Client: The target is a transposase family protein from Porphyromonas gingivalis: MQLNSVYLYLISSDLTNTLAAIKLFMENIFQILSTVPDHRRGNHLIYPIDYLLLISFSGIMSVFTTWSDFELYAQLHEEDLKMLYKRLAKRELMNYTPSHDTFSYCFRGLDPKAFQEVFKSWLLTV

The starting antibody Fv, with heavy (HC) and light (LC) chains each numbered sequentially, is: VH: QITLKESGPTLVKPTQTLTLTCTFSGFSLSTAFVDVSWIRQPPGKALEWLASIFFNDRKAYNPSLKSRLTVTKDTSKNQVVLTMTNMDPVDTATYYCARLFYGLLTYWGQGTLVTVSS VL: DIQMTQSPSSLSTSVGDRVTITCRASQDIEDLVAWYQQKPGKAPKLLIYDADSLYSGVASRFSGSGSGTDFTFTISSLQPEDVATYFCQQVVTLPLTFGQGTKLEIK

Modelled complex:
């Protein structure tokens, strides 16, 4: 399915479709991000992997690309991320501003093919 | 830290075109995914949404006013500009720019009162 | 377009009292309503989003409830600094639409 073509049609055709299309786009991307398994072990993980991936995806869309950039993005957009995550994931976190080490640790253990498929799907919508 | 500020004329004559500028501080329109809305409030009346410009440069206009409205973005100046043609005394209102986030208006400028009078 | 009808239009009550304001949407909007506080001469400030969620930095005496078409905003114990106009907004579709506001005063 060509997500880009369907998405552009939704945004361009109607006033109400603009908000609905943006909402649908973010829900679909978050659904894809939520399929990535959390490889990390332990009982002390503060930040779920779907949240870390949400920050990383949102940061890349804002031309942020390093772990320190994602830390900065989270600090600048803390209120936005809290509201967005609660709507998308239906839960709250104790903290919303992970350090760059949290991102680095999370991404070192990710299956590169699974993560590449998420970005490949996103690129097909641009 | 993030601030918005409206600027433009405070007095406009009927039939003239109003141009208002919203200037952002504390982040960049060129590097952040930010949607912006223009809202007005006539004295003692409800808020009325006018227009929005989205991060991908898509625009939306209030259907009752769309023939009179144009919204544009200049990312090099960190500004969003609203133009409203054929002003009338009923358009007298405080005009706000606000950051739009999934339908929510999370950061607001201080507002600028525009009076339309002969 | 979705119309938002708010009541009452004004309310005068005492410090410490419970305040209740209602908002009705012209169609089902799930929980997608926001509540704002606007003090005289100031821009609105977001208090409640998605019917019942507190925006960051907002005092816990503010709350919201409802789903579908009927929504309620509550101040559990009115404080002097809460004198303002309060209004709801649907966040479902464009055009964004707002309640006409409730002016809250202290006796």
């Amino acid at each position: 399915m060509q997500l880009n073509s369907v998405y552009l049609y939704l945004i361009s055709s109607d006033l109400t479709n603009t908000l609905a299309a943006i909402k649908l786009f973010m829900e679909n991307i978050f659904q894809i991000l939520s399929t990535v398994p959390d490889h990390r072990r332990g009982n002390h993980l503060i930040y779920p992997i779907d949240y870390l991936l949400l920050i990383s995806f949102s940061g890349i869309m804002s031309v942020f690309t390093t772990w320190s950039d994602f830390e900065l993005y989270a600090q600048l957009h803390e209120e936005d991320l809290k509201m967005l995550y609660k709507r998308l994931a239906k839960r709250e976190l104790m903290n919303y501003t992970p350090s760059h080490d949290t991102f680095s640790y999370c991404f070192r253990g990710l299956d590169p093919k699974a993560f590449q498929e998420v970005f490949k799907s996103w690129l097909l919508t641009v | 830290q993030i601030t918005l500020k409206e600027s433009g004329p405070t007095l406009v004559k009927p039939t003239q075109t109003l141009t208002l500028t919203c200037t952002f501080s504390g982040f960049s329109l060129s590097t952040a995914f930010v949607d912006v809305s223009w809202i007005r409030q006539p004295p003692g009346k409800a808020l009325e949404w006018l227009a929005s410009i989205f991060f991908n440069d898509r625009k939306a206009y209030n259907p009752s006013l769309k023939s009179r409205l144009t919204v544009t973005k200049d990312t090099s100046k960190n500004q969003v500009v609203l133009t409203m043609t054929n002003m009338d005394p009923v358009d007298t209102a405080t005009y706000y720019c606000a950051r739009l986030f999934y339908g929510l208006l999370t950061y607001w400028g201080q507002g600028t009162l525009v009076t339309v009078s002969s | 377009d979705i119309q938002m009808t708010q009541s009452p239009s004004s309310l005068s009550t005492s410090v410490g009292d419970r305040v209740t304001i209602t908002c009705r949407a012209s169609q089902d909007i799930e929980d997608l309503v926001a509540w704002y506080q606007q003090k005289p001469g100031k821009a609105p400030k977001l208090l409640i989003y998605d019917a019942d969620s507190l925006y960051s930095g907002v005092a816990s005496r503010f709350s919201g409830s409802g789903s579908g078409t009927d929504f309620t905003f509550t101040i559990s114990s009115l404080q002097p600094e809460d004198v303002a106009t309060y209004f709801c907004q649907q966040v479902v579709t464009l055009p964004l639409t707002f309640g006409q506001g409730t002016k809250l005063e202290i006796k």

Consultant: Every structure and binding outcome here is computed rather than measured.

Client: What does HC T31L with LC S53G do?

Consultant: HC T31 in CDR-H1 rests against target V63, while LC S53 in CDR-L2 hydrogen-bonds to target K86. The pair is predicted to improve binding and becomes the parent, the design that further mutations build on. HC L31 finds no steady partner and LC G53 only grazes K86, but LC D31 gains a salt bridge to target K90, and LC L32 and LC Y49 meet target R87 and K86, respectively. The light chain may be settling better against this basic patch.

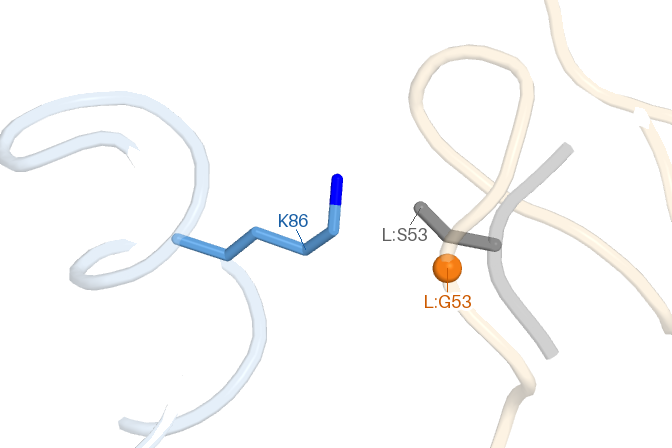
LC S53G beside target K86, with the old side chain gray, the new one orange and target residues blue. Only one of the repeated predictions is pictured each time, with dashes for its possible hydrogen bonds; the discussion ignores those that don't recur across predictions.

Client: What about LC D31E/Y49L?

Consultant: LC D31 in CDR-L1 holds that bridge to K90, and framework residue LC Y49 lies against target M83 and K86. The result is computed to be strongly unfavorable. No reliable pose emerges, so I can only suggest that the longer acid or the missing aromatic ring spoils the fit.

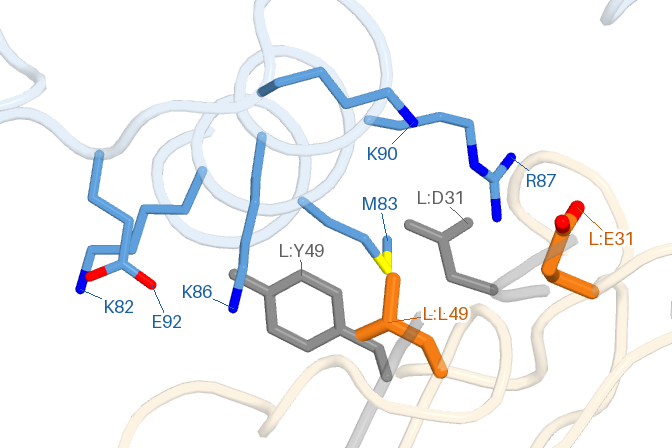
LC D31E/Y49L with target M83, K86, R87 and K90.

Client: And HC R99T/Y102F, in CDR-H3?

Consultant: HC R99 forms a salt bridge with target D80. HC Y102 touches target I22, M26 and L84 and has a backbone hydrogen bond to R87. This variant is expected to be a much weaker binder, and its placement is uncertain. Threonine cannot replace arginine's charge, a plausible cause that this trial does not isolate.

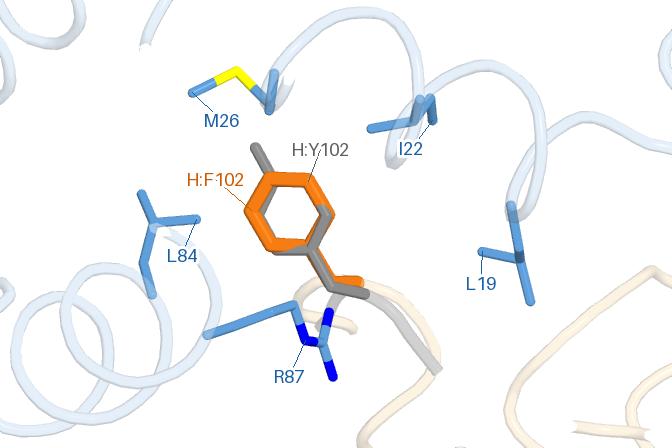
HC Y102F among target I22, M26, L84 and R87.

Client: How does LC D31P/L94F fare?

Consultant: LC D31 pairs with target K90, and LC L94 in CDR-L3 touches target L19. The modelled interface deteriorates. The phenylalanine reaches target L15, T18 and L19, but proline has no stable contact, and both HC Y102's backbone bond and LC L32's packing with target R87 disappear. The added hydrophobic contact apparently cannot repay the losses at the basic patch.

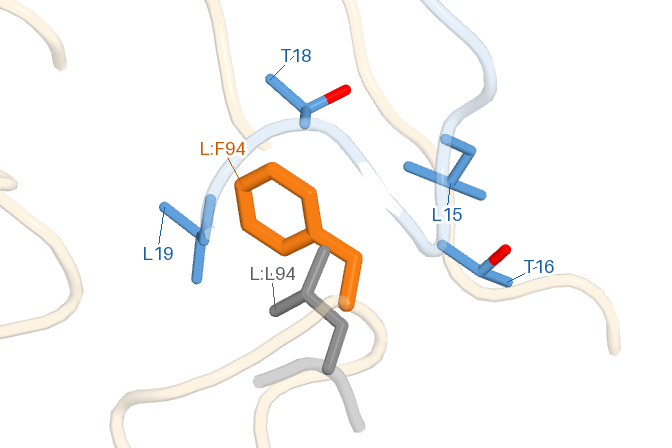
LC L94F near target L15, T18 and L19.

Client: What happens with HC F101L and LC D31I?

Consultant: HC F101 in CDR-H3 sits against target D80, M83 and L84, while LC D31 supplies the charge opposite K90. These mutations are predicted to impair binding severely, leaving no dependable pose. Isoleucine cannot form the salt bridge and leucine offers less surface than phenylalanine, so either could contribute.

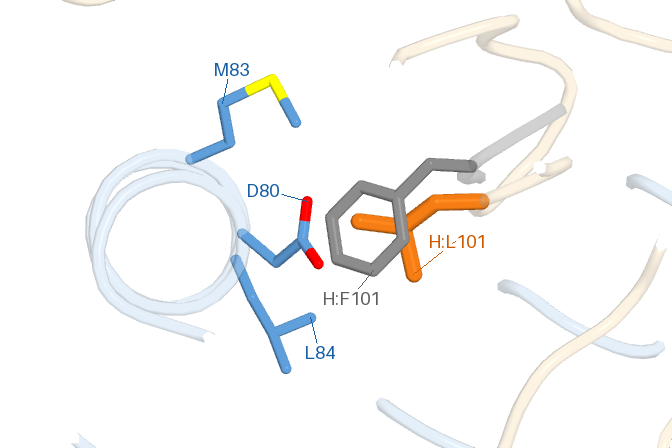
HC F101L with target D80, M83 and L84.

Client: Suppose HC F101L/Y102F is combined with LC Y55H?

Consultant: The two HC rings cover target I22, M26, D80, M83 and L84, and LC Y55 in CDR-L2 touches target E79 and M83. Predicted binding is essentially unchanged, so the parent stays. HC L101 keeps only D80 and LC H55 only M83, whereas HC F102 retains the tyrosine's contacts and HC R58 gains a hydrogen bond to target T18. Since both HC mutations are tolerated here, suspicion for the earlier losses shifts toward HC R99T and LC D31I.

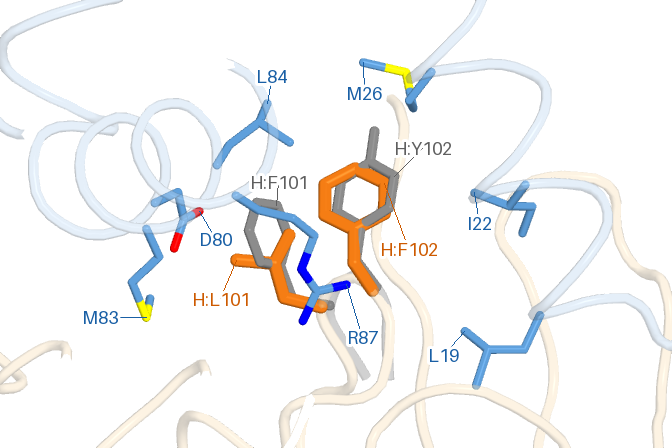
HC F101L/Y102F amid target I22, M26, D80, M83 and L84.

Client: What comes of HC G103K with LC D31M?

Consultant: HC G103 in CDR-H3 just brushes target L19, and LC D31 bridges to K90. The combination is computed to be highly unfavorable, with no trustworthy pose to inspect. Methionine removes the acid, and lysine may bring unwelcome bulk and positive charge near target K23 and R87.

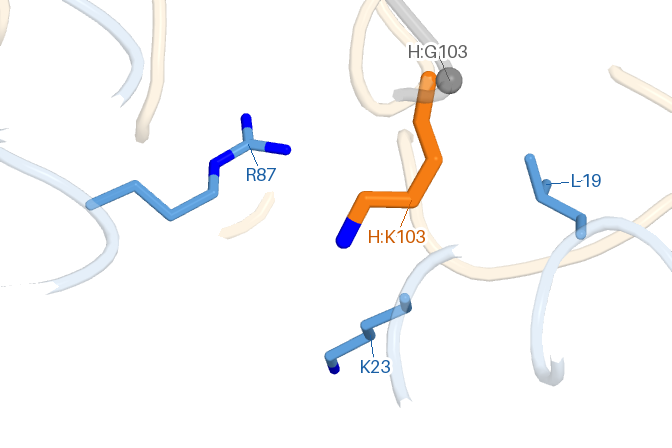
HC G103K near target L19, K23 and R87.

Client: And HC L31T/Y102F?

Consultant: HC L31 has no steady partner, while HC Y102 lies on target I22, M26 and L84. The modelled interface improves, making this the parent. The restored threonine skims target S62, and phenylalanine keeps both the packing and the backbone bond to R87. That nonpolar patch may prefer a ring without a hydroxyl, but the contacts hardly change and do not show which mutation helps.

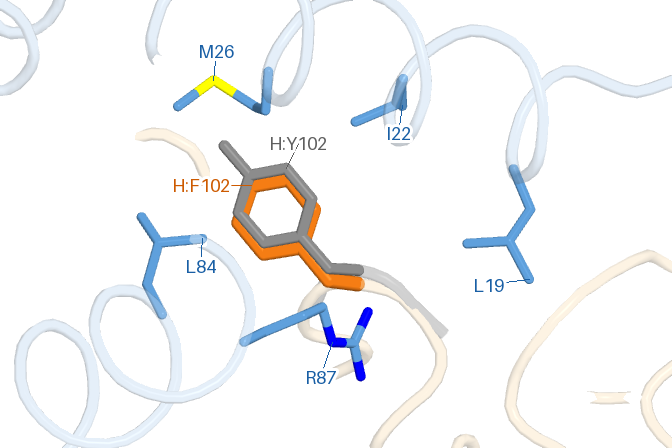
HC Y102F beside target L19, I22, M26, L84 and R87.

Client: What does HC F55W/L104I/T106A give?

Consultant: HC F55 in CDR-H2 touches target Y7. In CDR-H3, HC L104 grazes target M83 and R87, and HC T106 grazes M83. The variant is expected to be a stronger binder, and all three mutations carry forward. HC W55 now meets target I22 and HC I104 rests on M83, while HC A106 has no lasting contact. HC F33 gains target F25 and LC S56 bonds to target K82, although some contacts go, including HC F101's with M83. Better hydrophobic fit across the target's helices is a reasonable explanation for the set as a whole.

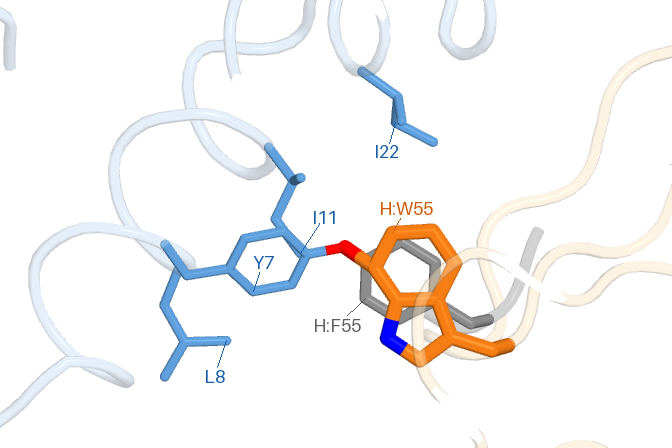
HC F55W with target Y7, L8, I11 and I22.

Client: How about HC R58L with LC L94S?

Consultant: HC R58 in CDR-H2 touches target T18 and hydrogen-bonds to the backbone of L15. LC L94 touches target L19 and makes a backbone bond to N17. The modelled interface holds level, and the parent is kept. HC L58 retains T18, while LC S94 trades the L19 contact for an added hydrogen bond to N17. Gains and losses may cancel.

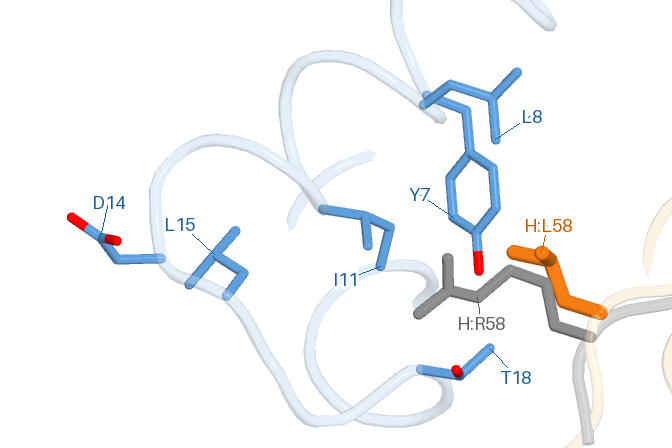
HC R58L near target I11, D14, L15 and T18.

Client: What about HC R99Q/Y107H with LC D50E?

Consultant: HC R99 pairs with target D80, HC Y107 in CDR-H3 scarcely reaches target E79, and LC D50 in CDR-L2 forms a salt bridge with target R87. Together the mutations are predicted to impair binding greatly, and no pose is convincing. Losing the arginine's charge is again a suspect, though lengthening the acid opposite R87 could also matter.

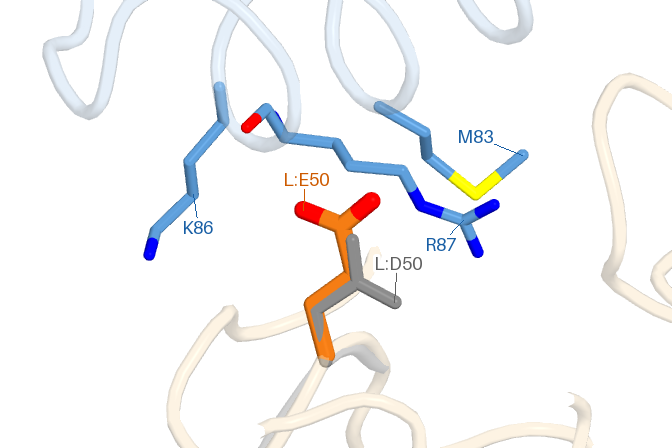
LC D50E laid onto the parent's pose, with target M83, K86 and R87.

Client: And HC F101Y with LC Y49H?

Consultant: HC F101 contacts target D80 and L84, and LC Y49 contacts target M83 and K86. The exchange is computed to be neutral and is not adopted. Both new rings keep the same partners, suggesting that these sites tolerate some polarity on a flat side chain.

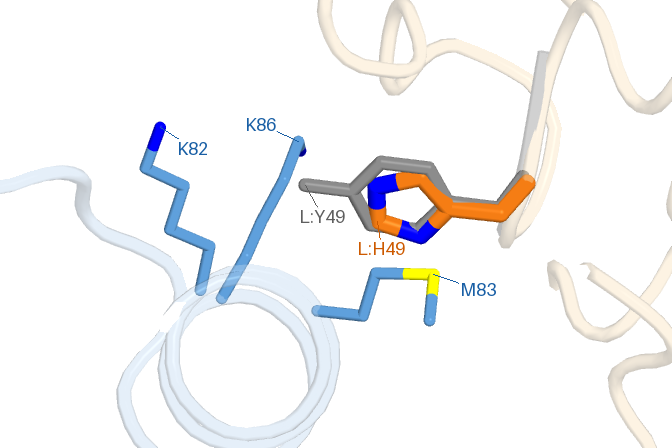
LC Y49H beside target K82, M83 and K86.

Client: Where does HC R58N/F102L/A106T lead?

Consultant: HC R58 engages target L15 and T18, HC F102 covers target I22, K23, M26 and L84, and HC A106 has no regular partner. This design is expected to be a weaker binder. HC N58 hydrogen-bonds to target T18 and the S12 and S13 backbone, and HC T106 touches M83. HC L102 lies against M83, L84 and R87 but gives up I22, K23 and M26, while HC A32 loses its backbone bond to target S62. Leucine may be too small to span both helices as the ring does.

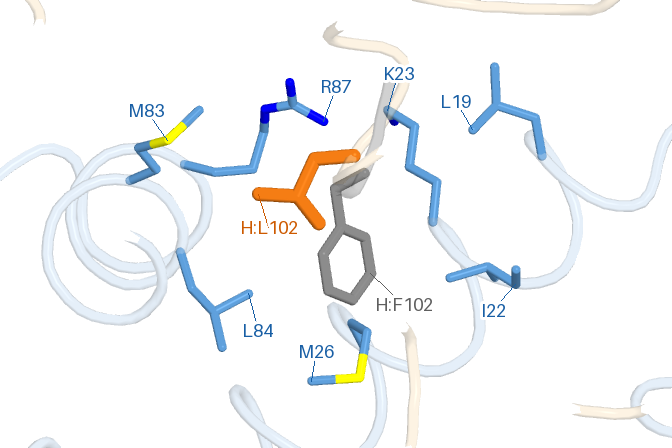
HC F102L among target I22, K23, M26, M83, L84 and R87.

Client: What is the effect of HC S30D/F101D?

Consultant: HC S30 in CDR-H1 lightly touches target S62, and HC F101 rests on D80 and L84. The modelled interface deteriorates sharply. HC D30 finds no stable partner, and HC D101 sits close to target D80. Replacing a packing ring with a repelling charge is the likeliest cause.

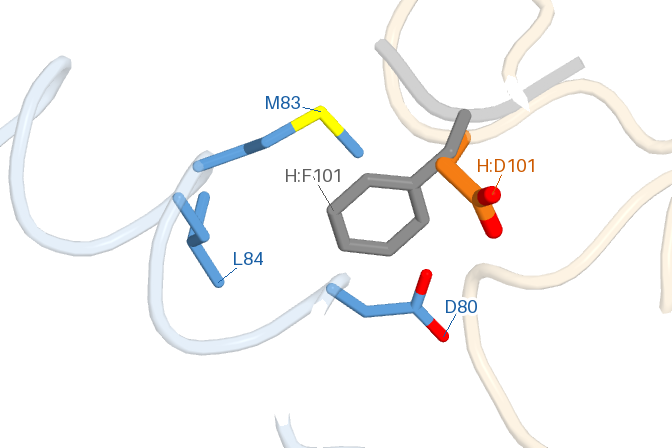
HC F101D with target D80, M83 and L84.

Client: How does HC Y107P with LC L96Y turn out?

Consultant: Both original residues make only glancing contact, HC Y107 with target E79 and LC L96, in CDR-L3, with target L19. The pair is computed to be very unfavorable. LC Y96 does pack against L19, but HC P107 has no steady contact, LC T93 and LC L94 lose their hydrogen bonds to target N17, and HC F33 leaves target I22. The larger ring or proline's constrained backbone may displace neighboring loops.

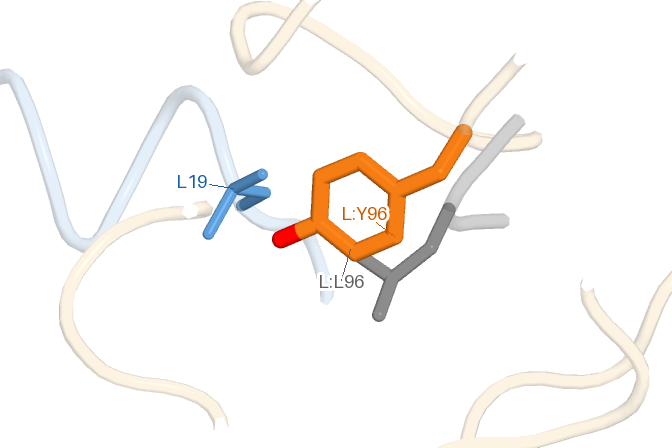
LC L96Y beside target L19.

Client: What about HC F102Y with LC D31R?

Consultant: HC F102 spans target I22, K23, M26 and L84, and LC D31 pairs with K90. A far weaker binder is expected. The tyrosine keeps most of the packing and the backbone bond to R87, but arginine finds no lasting partner. Reversing the charge opposite K90 probably matters most, since every variant replacing LC D31 fares worse, although always alongside another mutation.

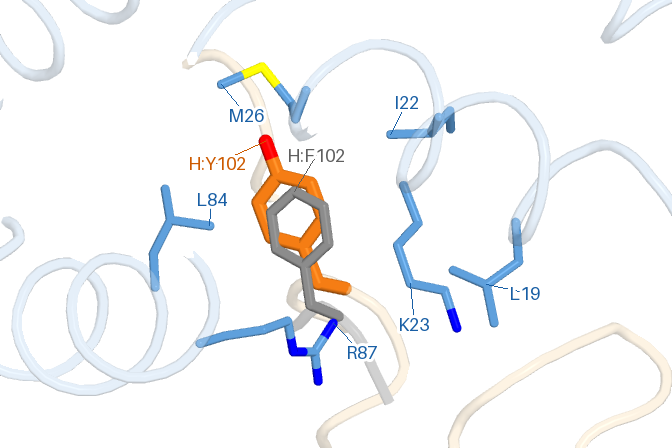
HC F102Y among target I22, K23, M26, L84 and R87.

Client: And HC N56I with LC Y55G/S56G?

Consultant: HC N56 in CDR-H2 skims target Y7 and I11. In CDR-L2, LC Y55 touches target M83 and LC S56 hydrogen-bonds to E79 and K82. Predicted binding stays about the same, and the parent stands. HC I56 picks up target L10, while the glycines surrender nearly all contact. Either those LC side chains contribute little, or the new packing offsets their loss.

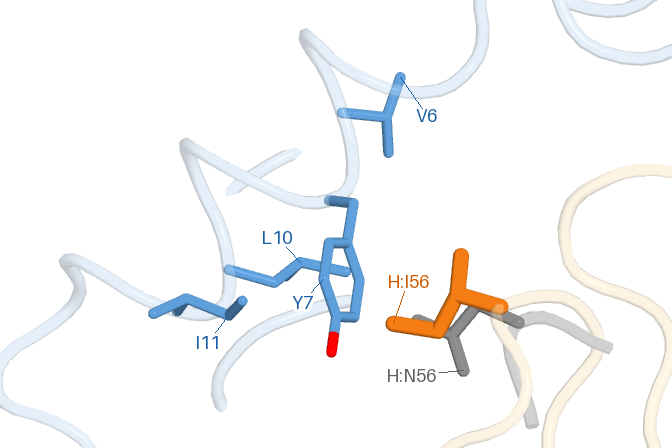
HC N56I near target V6, Y7, L10 and I11.

Client: Which design is best overall?

Consultant: The parent from the ninth trial, which is expected to be a much stronger binder than the start. It carries HC F55W/Y102F/L104I/T106A and LC S53G, with HC T31 restored: VH: QITLKESGPTLVKPTQTLTLTCTFSGFSLSTAFVDVSWIRQPPGKALEWLASIFWNDRKAYNPSLKSRLTVTKDTSKNQVVLTMTNMDPVDTATYYCARLFFGILAYWGQGTLVTVSS VL: DIQMTQSPSSLSTSVGDRVTITCRASQDIEDLVAWYQQKPGKAPKLLIYDADGLYSGVASRFSGSGSGTDFTFTISSLQPEDVATYFCQQVVTLPLTFGQGTKLEIK

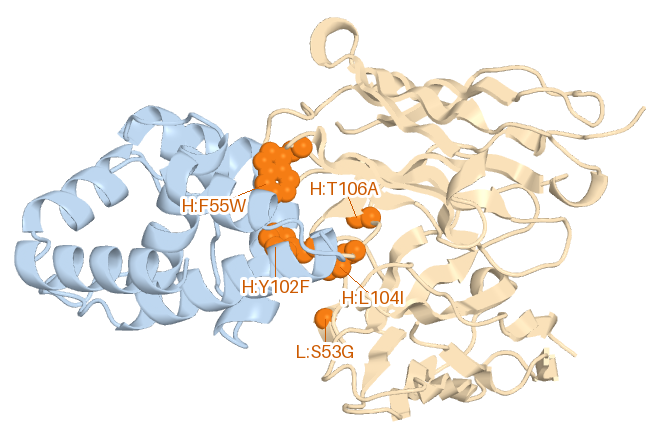
The final complex, with the target pale blue, the binder pale orange and side chains that differ from the start as orange spheres.

Client: What does this target want from a binder?

Consultant: The predictions favor a hydrophobic center flanked by matched charges, though individual roles are inferred from combined mutations. Aromatic rings at HC 33, 54, 55 and 102 cover the target helix around I22, with HC F102 also reaching L84. HC 101 suits an uncharged packing residue, whether phenylalanine, tyrosine or leucine, while HC I104 and a ring at LC 49 cover target M83.

Around that center, they favor arginine at HC 99 for target D80 and aspartates at LC 31, 50 and 52 for target K90, R87 and K86, respectively, though LC 52 is never varied. CDR-L3 adds hydrogen bonds to target N17. HC 56 and 58 and LC 55 and 56 look more permissive. The predictions argue against replacing LC D31 or HC R99, putting an acid at HC 101, or removing the ring at HC 102, and they suggest caution with lysine at HC 103, proline at HC 107 and extra bulk at LC 96.